# Minibinder substitutions against a resolvase/invertase-type recombinase

A phenylalanine on an accessible β-strand stands out in this site: the binder's helix lies over its ring, while a binder strand pairs with the backbone alongside. The target is the resolvase/invertase-type recombinase catalytic domain-containing protein of *Carbonactinospora thermoautotrophica*, and the binder is a 69-residue minibinder. All structures and binding effects described here are predicted by computation, and none has been measured.

Target sequence: MVVRVGVWVCTPVFDPVELARQDGECREHATWMGWEIHAVYQDGACPPWASDPPGFRALLADLRDGKFQGVLIARPELMPQHPEVHGDLLAATSRPGRFLAFAHPPEGLTLRAVQLPSRGGVVRGRG

Starting binder: GVRYEVLPQPDSPANRGFLFLRVRRSADPPDDDDPGSRPMWAAVPTEDYTEGEIEANIAFLQEIYAASR

The predicted pose of the binder on its target:
């Protein structure tokens, strides 16, 4: 089975250096994992509360059409914050045979939060 | 084999409804700072799902990781 991903890169303001950084981090991770990148979907200058990011919509449409199995984002903090967009990501990645992955773990701010809402699996903490 | 660990969940609107996981091989060193080992960082939806459905989604992540590299 060849694992295929769609990469989403985004910035709240126009920032081509940051877009390229996210793209590169996702490509390095996909190369390491042996994943094929179907396409990179880009939303530059897109505020976190944007209700209709066009790159994200294209990504979800292609995911729905089965062109790849997983969504790859550089880090969890980049996930959309608008409730409808966030809900669309949640719904799309909950379908059988779909997944959501990141090139990096949650940032250090999350490492200071010791609340563990689930008891599934082994918890190792922040290292 | 392939195993997973549940990560602490940040209290953020962007993370709501997801369970965050680290997936890695049982044979890999347990030390997270090993440069020769790269786990898969992933999330599964939890809102409106049963424990069995969540477990099935986690099992799929393990299959993806096993098929990787």
């Amino acid at each position: 089975m060849v694992v295929r991903v769609g990469v989403w890169v985004c910035t709240p303001v126009f920032d081509p250096v940051e877009l390229a950084r996210q793209d590169g981090e996702c490509r390095e991770h996909a190369t390491w994992m042996g994943w094929e990148i179907h396409a990179v979907y880009q939303d530059g200058a897109c505020p976190p509360w944007a209700s209709d990011p066009p790159g994200f919509r294209a990504l979800l449409a292609d995911l729905r059409d089965g062109k790849f199995q997983g969504v790859l984002i550089a880090r969890p903090e980049l996930m959309p914050q608008h409730p409808e967009v966030h809900g669309d990501l949640l719904a799309a990645t909950s379908r059988p045979g779909r997944f959501l992955a990141f090139a990096h773990p949650p940032e250090g701010l999350t490492l200071r939060a010791v609340q563990l809402p689930s008891r599934g699996g082994v918890v190792r903490g922040r290292g | 084999g392939v195993r997973y660990e549940v990560l602490p969940q940040p209290d953020s609107p962007a993370n709501r409804g997801f369970l965050f996981l680290r997936v890695r091989r049982s044979a890999d060193p347990p030390d997270d700072d090993d440069p020769g080992s790269r786990p898969m960082w992933a999330a599964v939806p939890t809102e409106d799902y049963t424990e069995g459905e969540i477990e099935a989604n986690i099992a799929f992540l393990q299959e993806i990781y096993a098929a990787s590299r």

That phenylalanine is target F99, covered by binder F60, L61 and I64. In the binder's third strand, W41 and A43 form backbone hydrogen bonds with target F102 and L100, and M40 rests against target M33 and W35. From the second strand, binder F18 and F20 reach a largely nonpolar surface around target M79.

Each design makes one substitution in the reference, meaning the best design so far, and is compared with it. The starting binder is the first reference.

## P13H

P13H, in a binder loop, leaves computed binding about the same. The proline only grazes target H86, and the histidine is just as marginal against target Q81 and H86. Neither side chain engages the surface firmly, which may explain the tie. The reference keeps proline.

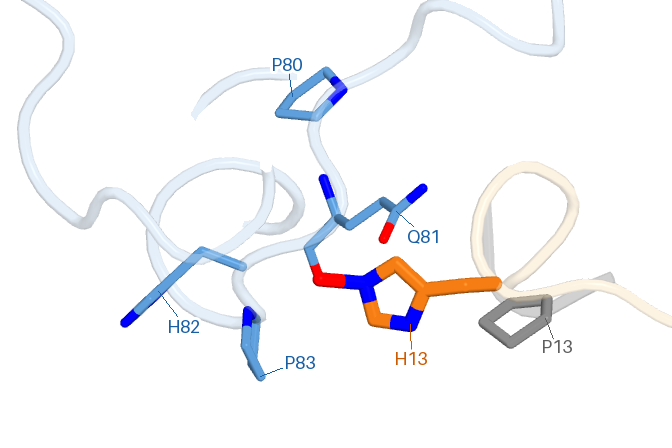
P13H near target P80, Q81, H82 and P83, with the old side chain in gray, the new one in orange and target residues in blue. Dashes in these pictures mark polar contacts in a single prediction; the description keeps to bonds found in a majority of the models.

## E5F

The first-strand substitution E5F is level with the reference by the score and is not kept. Glutamate has no stable target contact, whereas phenylalanine lies against target L116. Elsewhere, binder F20 gains target P106 and binder F18 loses target L89, so the nonpolar contacts change without a net advantage.

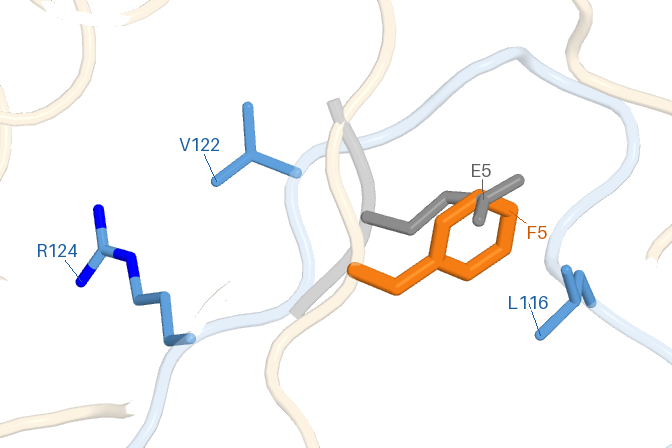
E5F with target L116, V122 and R124.

## N15I

With N15I, the design is expected to bind about as well as the reference, which stays unchanged. The loop asparagine skims target P76, M79 and H86, while isoleucine settles against M79. A hydrophobic side chain is a reasonable partner for methionine, but the closer contact brings no evident benefit.

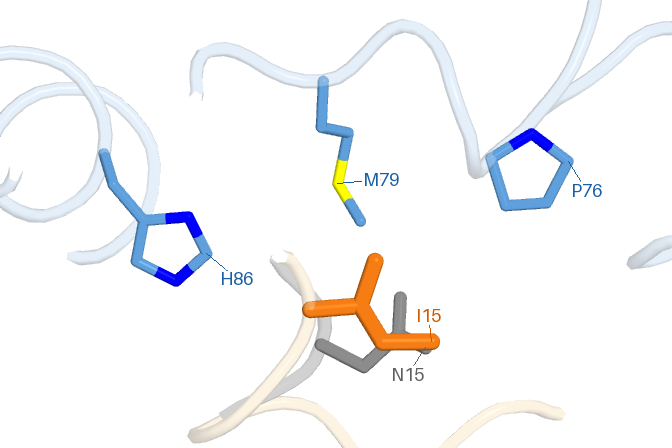
N15I beside target P76, M79 and H86.

## L7Q

Computed binding holds steady with L7Q, and leucine stays. Both residues make only glancing contact with target P106 from this binder loop, probably too little for the change in polarity to matter.

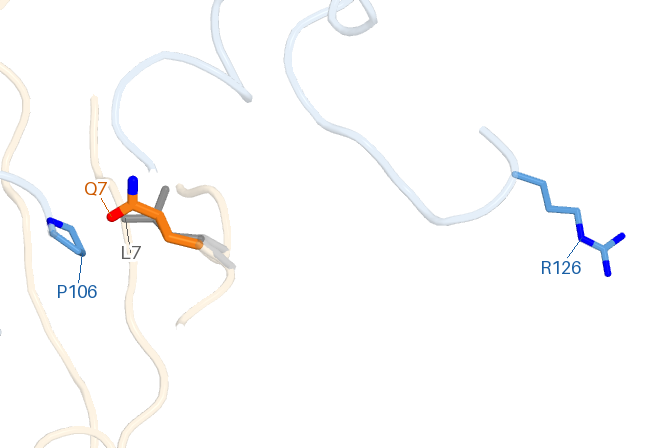
L7Q with target P106 and R126.

## S37A

S37A is neither superior nor inferior by the score and is not adopted. The loop serine brushes target W32, and alanine has no lasting target contact. The hydroxyl appears to contribute little to this interface.

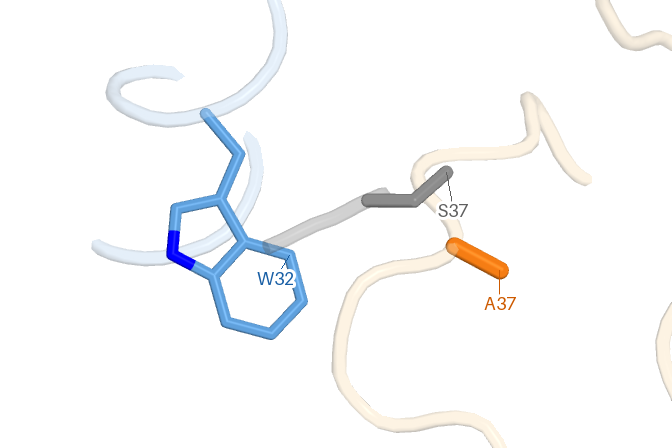
S37A next to target W32.

## G17Y

G17Y makes no appreciable difference to computed binding, so the loop keeps its glycine. Tyrosine rests on target L90, which glycine scarcely reaches. However, binder R16 loses its backbone hydrogen bond to target H86, and binder F18 and P45 lose target L89 and T93, respectively. These losses may cancel what the ring adds.

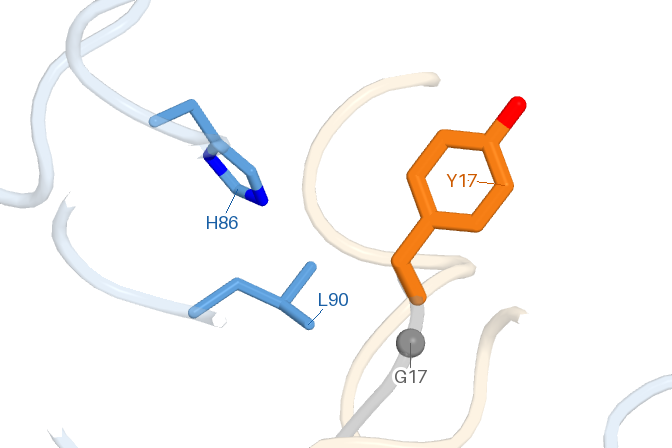
G17Y with target H86 and L90.

## E47M

The E47M design ties with the reference by the score and is set aside. The loop glutamate lies at the fringe of target L90, and methionine, although more hydrophobic, finds no consistent partner. Binder F20 picks up target P106, while binder A43 stops packing against target L100.

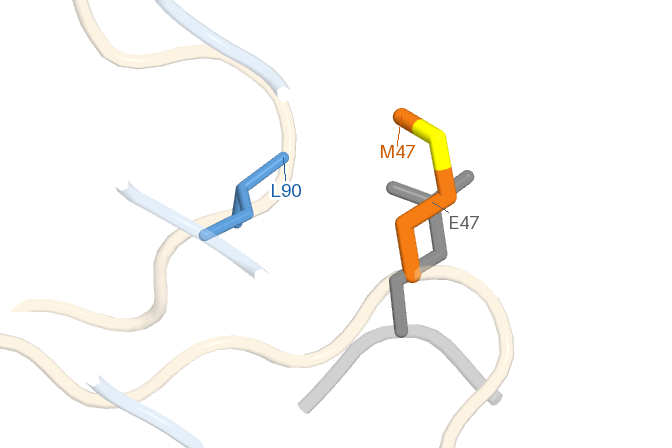
E47M near target L90.

## I64M

Computed binding goes down with the helix substitution I64M, and isoleucine is retained. Isoleucine sits against target V3 and F99; methionine keeps both and also reaches target W35. The contacts alone do not explain the decline. One possibility is that a flexible, unbranched chain costs more to hold in place than a compact, branched one.

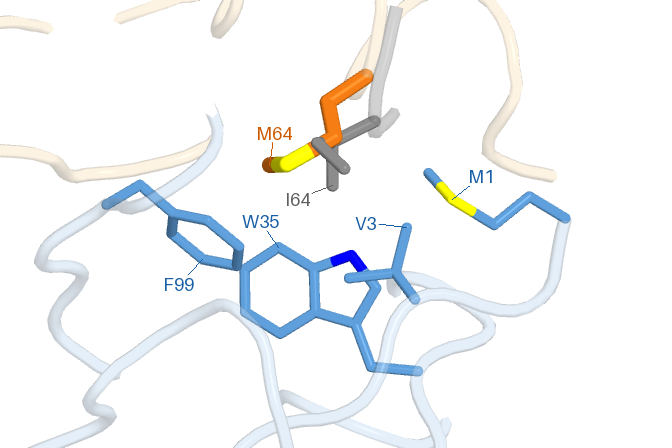
I64M among target M1, V3, W35 and F99.

## R22W

R22W, in the second strand, is expected to give neither a stronger nor a weaker binder and is not carried forward. Arginine has no persistent target contact, while tryptophan meets target V114. Binder N15 also gains a hydrogen bond to the backbone of target P76, and binder A43 loses its packing with target L100. The added aromatic surface seems to earn little here.

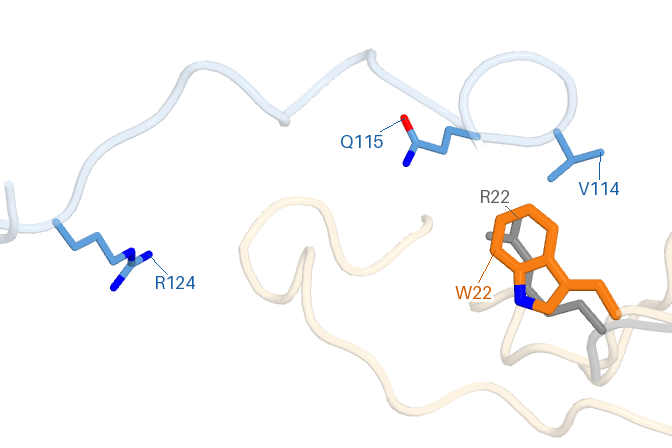
R22W with target V114, Q115 and R124.

## M40W

M40W is far inferior by the score, so methionine stays in the third strand. Methionine fits against target M33 and W35, and tryptophan extends to target F99 and A101 as well. The binder shifts on the target, and its P45 loses target T93. The rigid indole is probably too bulky for this spot, making its extra contacts at the expense of the overall fit.

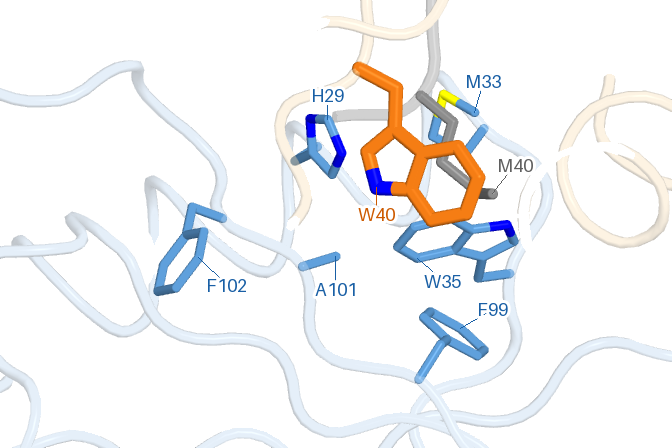
M40W with target H29, M33, W35, F99, A101 and F102.

## A43F

The A43F design is expected to be a weaker binder and is dropped. Phenylalanine preserves alanine's backbone hydrogen bond with target L100 and its packing against L100 and F102, and adds target P76 and M79.

The binder also moves. Its L7 and W41 gain target L111 and its F20 gains target P106, but its F18 loses target M79 and H86, and its R16 loses the backbone hydrogen bond to H86. The new ring plausibly competes for surface that binder F18 already covers.

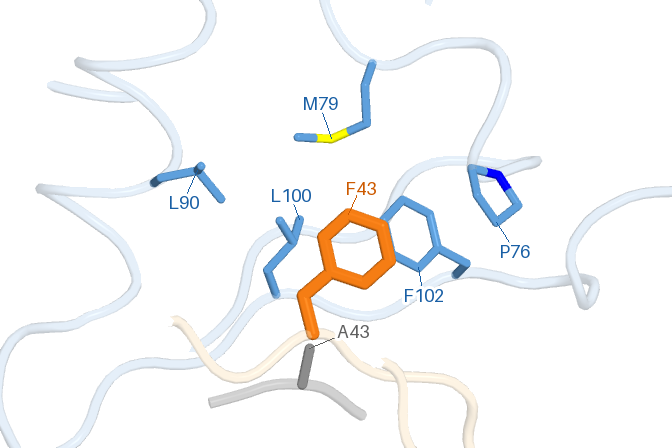
A43F with target P76, M79, L90, L100 and F102.

## N15A

Computed binding goes up with N15A, and this design becomes the reference. Asparagine's faint contacts with target P76, M79 and H86 shrink to a light touch on M79, and binder A43 no longer packs against target L100. No new contact accounts for the gain. Since isoleucine at this position makes no difference, removing the polar amide seems insufficient; alanine's small size or backbone preferences may suit the loop.

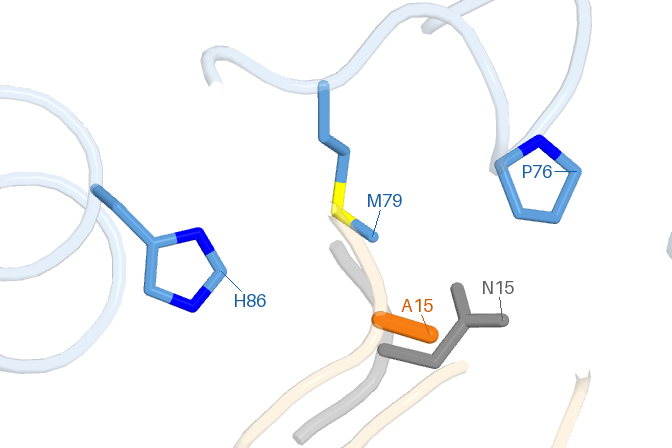
N15A beside target P76, M79 and H86.

## M40V

M40V, made on the N15A reference, is inferior by the score and is not kept. Valine touches the same target residues as methionine, M33 and W35, but its short, branched side chain may fill the space less well. Together with M40W, this suggests a position that needs reach and flexibility without much bulk.

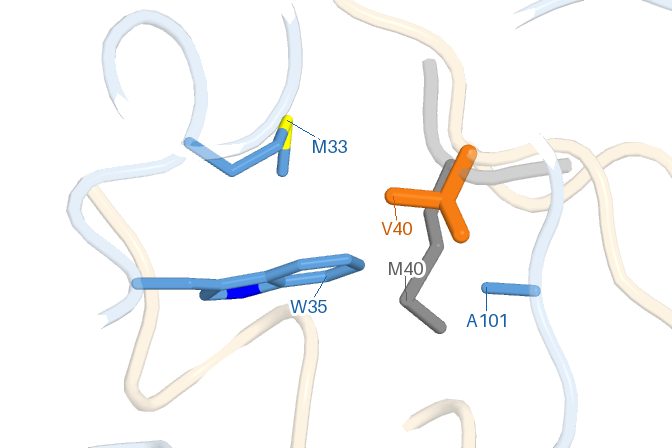
M40V with target M33, W35 and A101.

## R16L

R16L leaves computed binding essentially where it is, and arginine remains. This loop residue hydrogen-bonds to target H86 through its backbone, and leucine does the same, which probably explains the tolerance. Binder R38 gains contact with target M33 to no apparent effect.

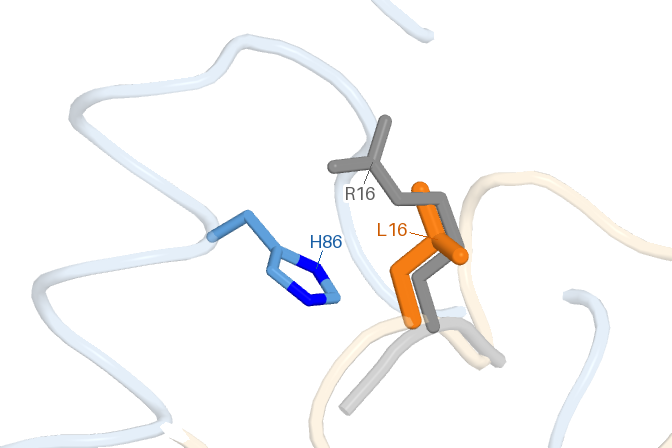
R16L next to target H86.

## Y49R

The Y49R design is expected to be a stronger binder, making N15A/Y49R the reference. From a binder loop, tyrosine lies against target S94 and hydrogen-bonds to it. Arginine keeps these interactions and adds a hydrogen bond to the S94 backbone. S94 ends a target helix, where backbone carbonyls often lack partners, so a long, flexible hydrogen-bond donor is a plausible source of the gain.

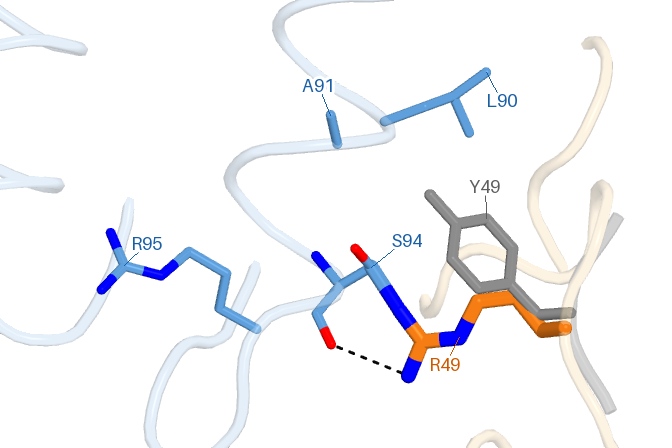
Y49R with target L90, A91, S94 and R95.

## I64V

By the score, I64V matches the reference, which keeps isoleucine. In this background isoleucine contacts target V3, W35 and F99. Valine holds V3 and F99 but gives up W35, while binder R38 gains a hydrogen bond to the backbone of target W32. With valine tolerated and methionine disfavored, a compact β-branched shape appears to matter more than reaching W35.

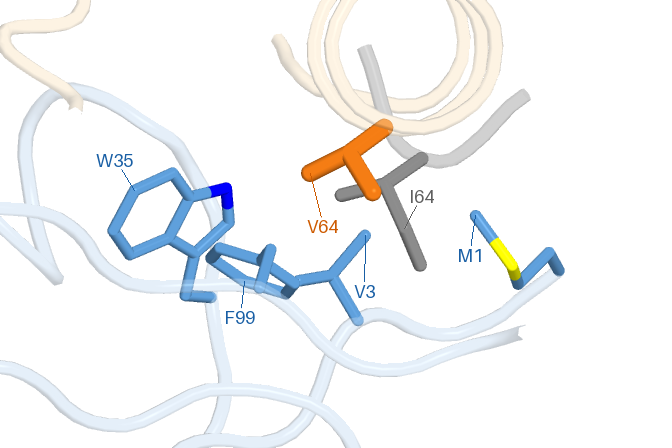
I64V among target M1, V3, W35 and F99.

## L61F

With L61F in the helix, computed binding goes down, and leucine stays. Both side chains lean on target F99, and binder A43 regains its packing with target L100, so the contacts offer no clear cause. The larger, flat ring may fit less comfortably between the binder's helix and the target's strand.

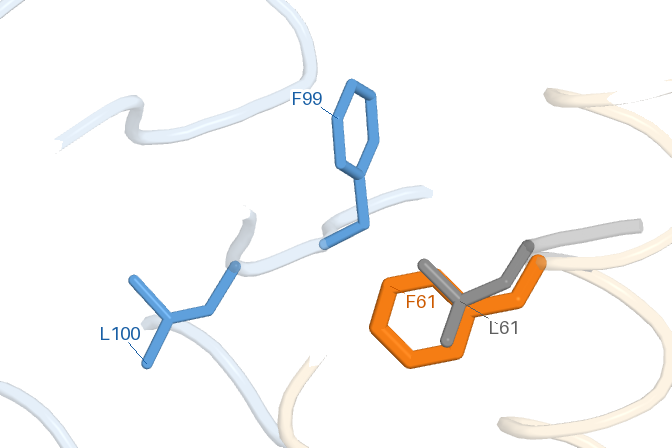
L61F beside target F99 and L100.

## R38F

R38F is expected to bind much like the reference and is not adopted. The loop arginine forms a salt bridge with target E28 in the starting binder, but in the current reference it simply lies against target H29 and W32. Phenylalanine does likewise, suggesting that charge is dispensable here. Elsewhere, binder R49 loses its hydrogen bond to the backbone of target S94.

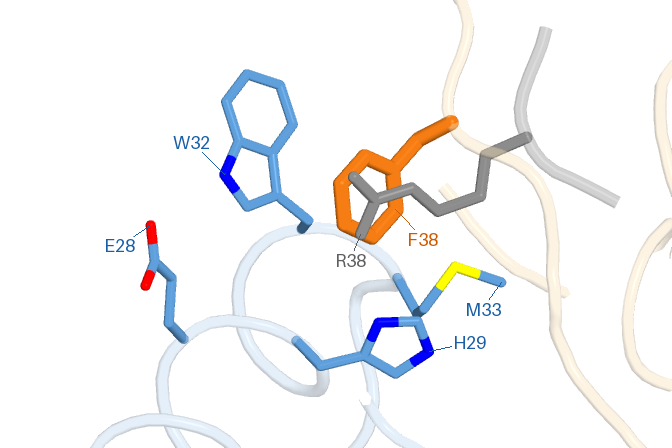
R38F with target E28, H29, W32 and M33.

## W41H

W41H is on a par with the reference by the score, so tryptophan is retained. Histidine keeps the backbone hydrogen bond with target F102 and the contacts with target H104 and P105, but no longer packs against target F102 or L109. Strand pairing and a smaller ring appear sufficient at this position.

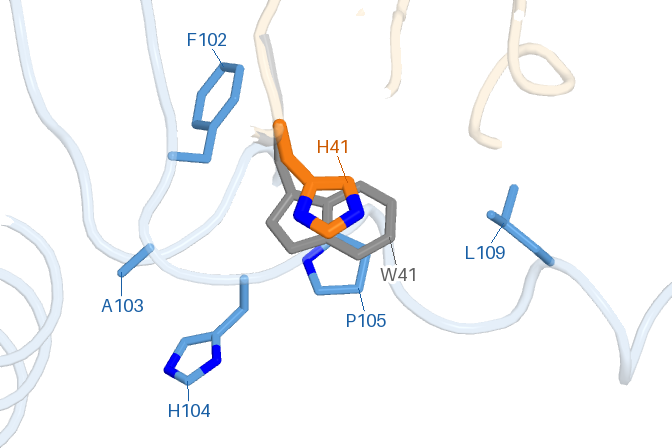
W41H with target F102, A103, H104, P105 and L109.

## N15A/Y49R

The best design overall is N15A/Y49R. It is far superior to the starting binder by the score, and its interface is predicted with confidence.

Final binder: GVRYEVLPQPDSPAARGFLFLRVRRSADPPDDDDPGSRPMWAAVPTEDRTEGEIEANIAFLQEIYAASR

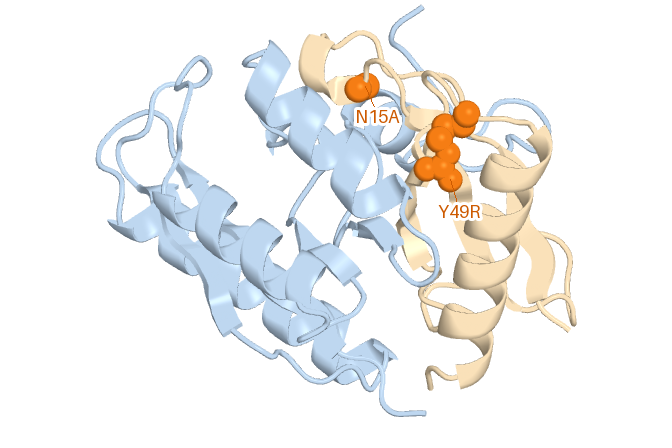
The whole final complex, with the target in pale blue, the binder in pale orange and the N15A/Y49R side chains as orange spheres.

## What this target wants from a binder

The predictions favor a binder strand that pairs with target L100 and F102 through positions 43 and 41, with nonpolar packing on both flanks. On one flank, binder F18 and F20 cover the surface around target M79, and binder P45 meets target L90, T93 and S94. On the other, binder F60, L61 and I64 surround target F99, while binder M40 and the C-terminal residues engage target M33 and W35. Several of these, including F18, F20, P45 and F60, are never varied, so their importance is inferred from contacts alone.

Within this core, the favored binder side chains are a flexible methionine at 40, a small alanine at 43, leucine at 61 and a β-branched isoleucine or valine at 64. Position 41 accepts tryptophan or histidine. In the binder's loops, the predictions prefer alanine at 15 and an arginine at 49 that can reach the backbone of target S94.

The changes to avoid are larger aromatic residues at 40, 43 and 61, above all tryptophan at 40, along with valine at 40 and methionine at 64. Extra aromatic surface at 5, 17 or 22 brings no predicted gain. A side chain that fits the available space generally serves computed binding better than one that merely touches more of the target.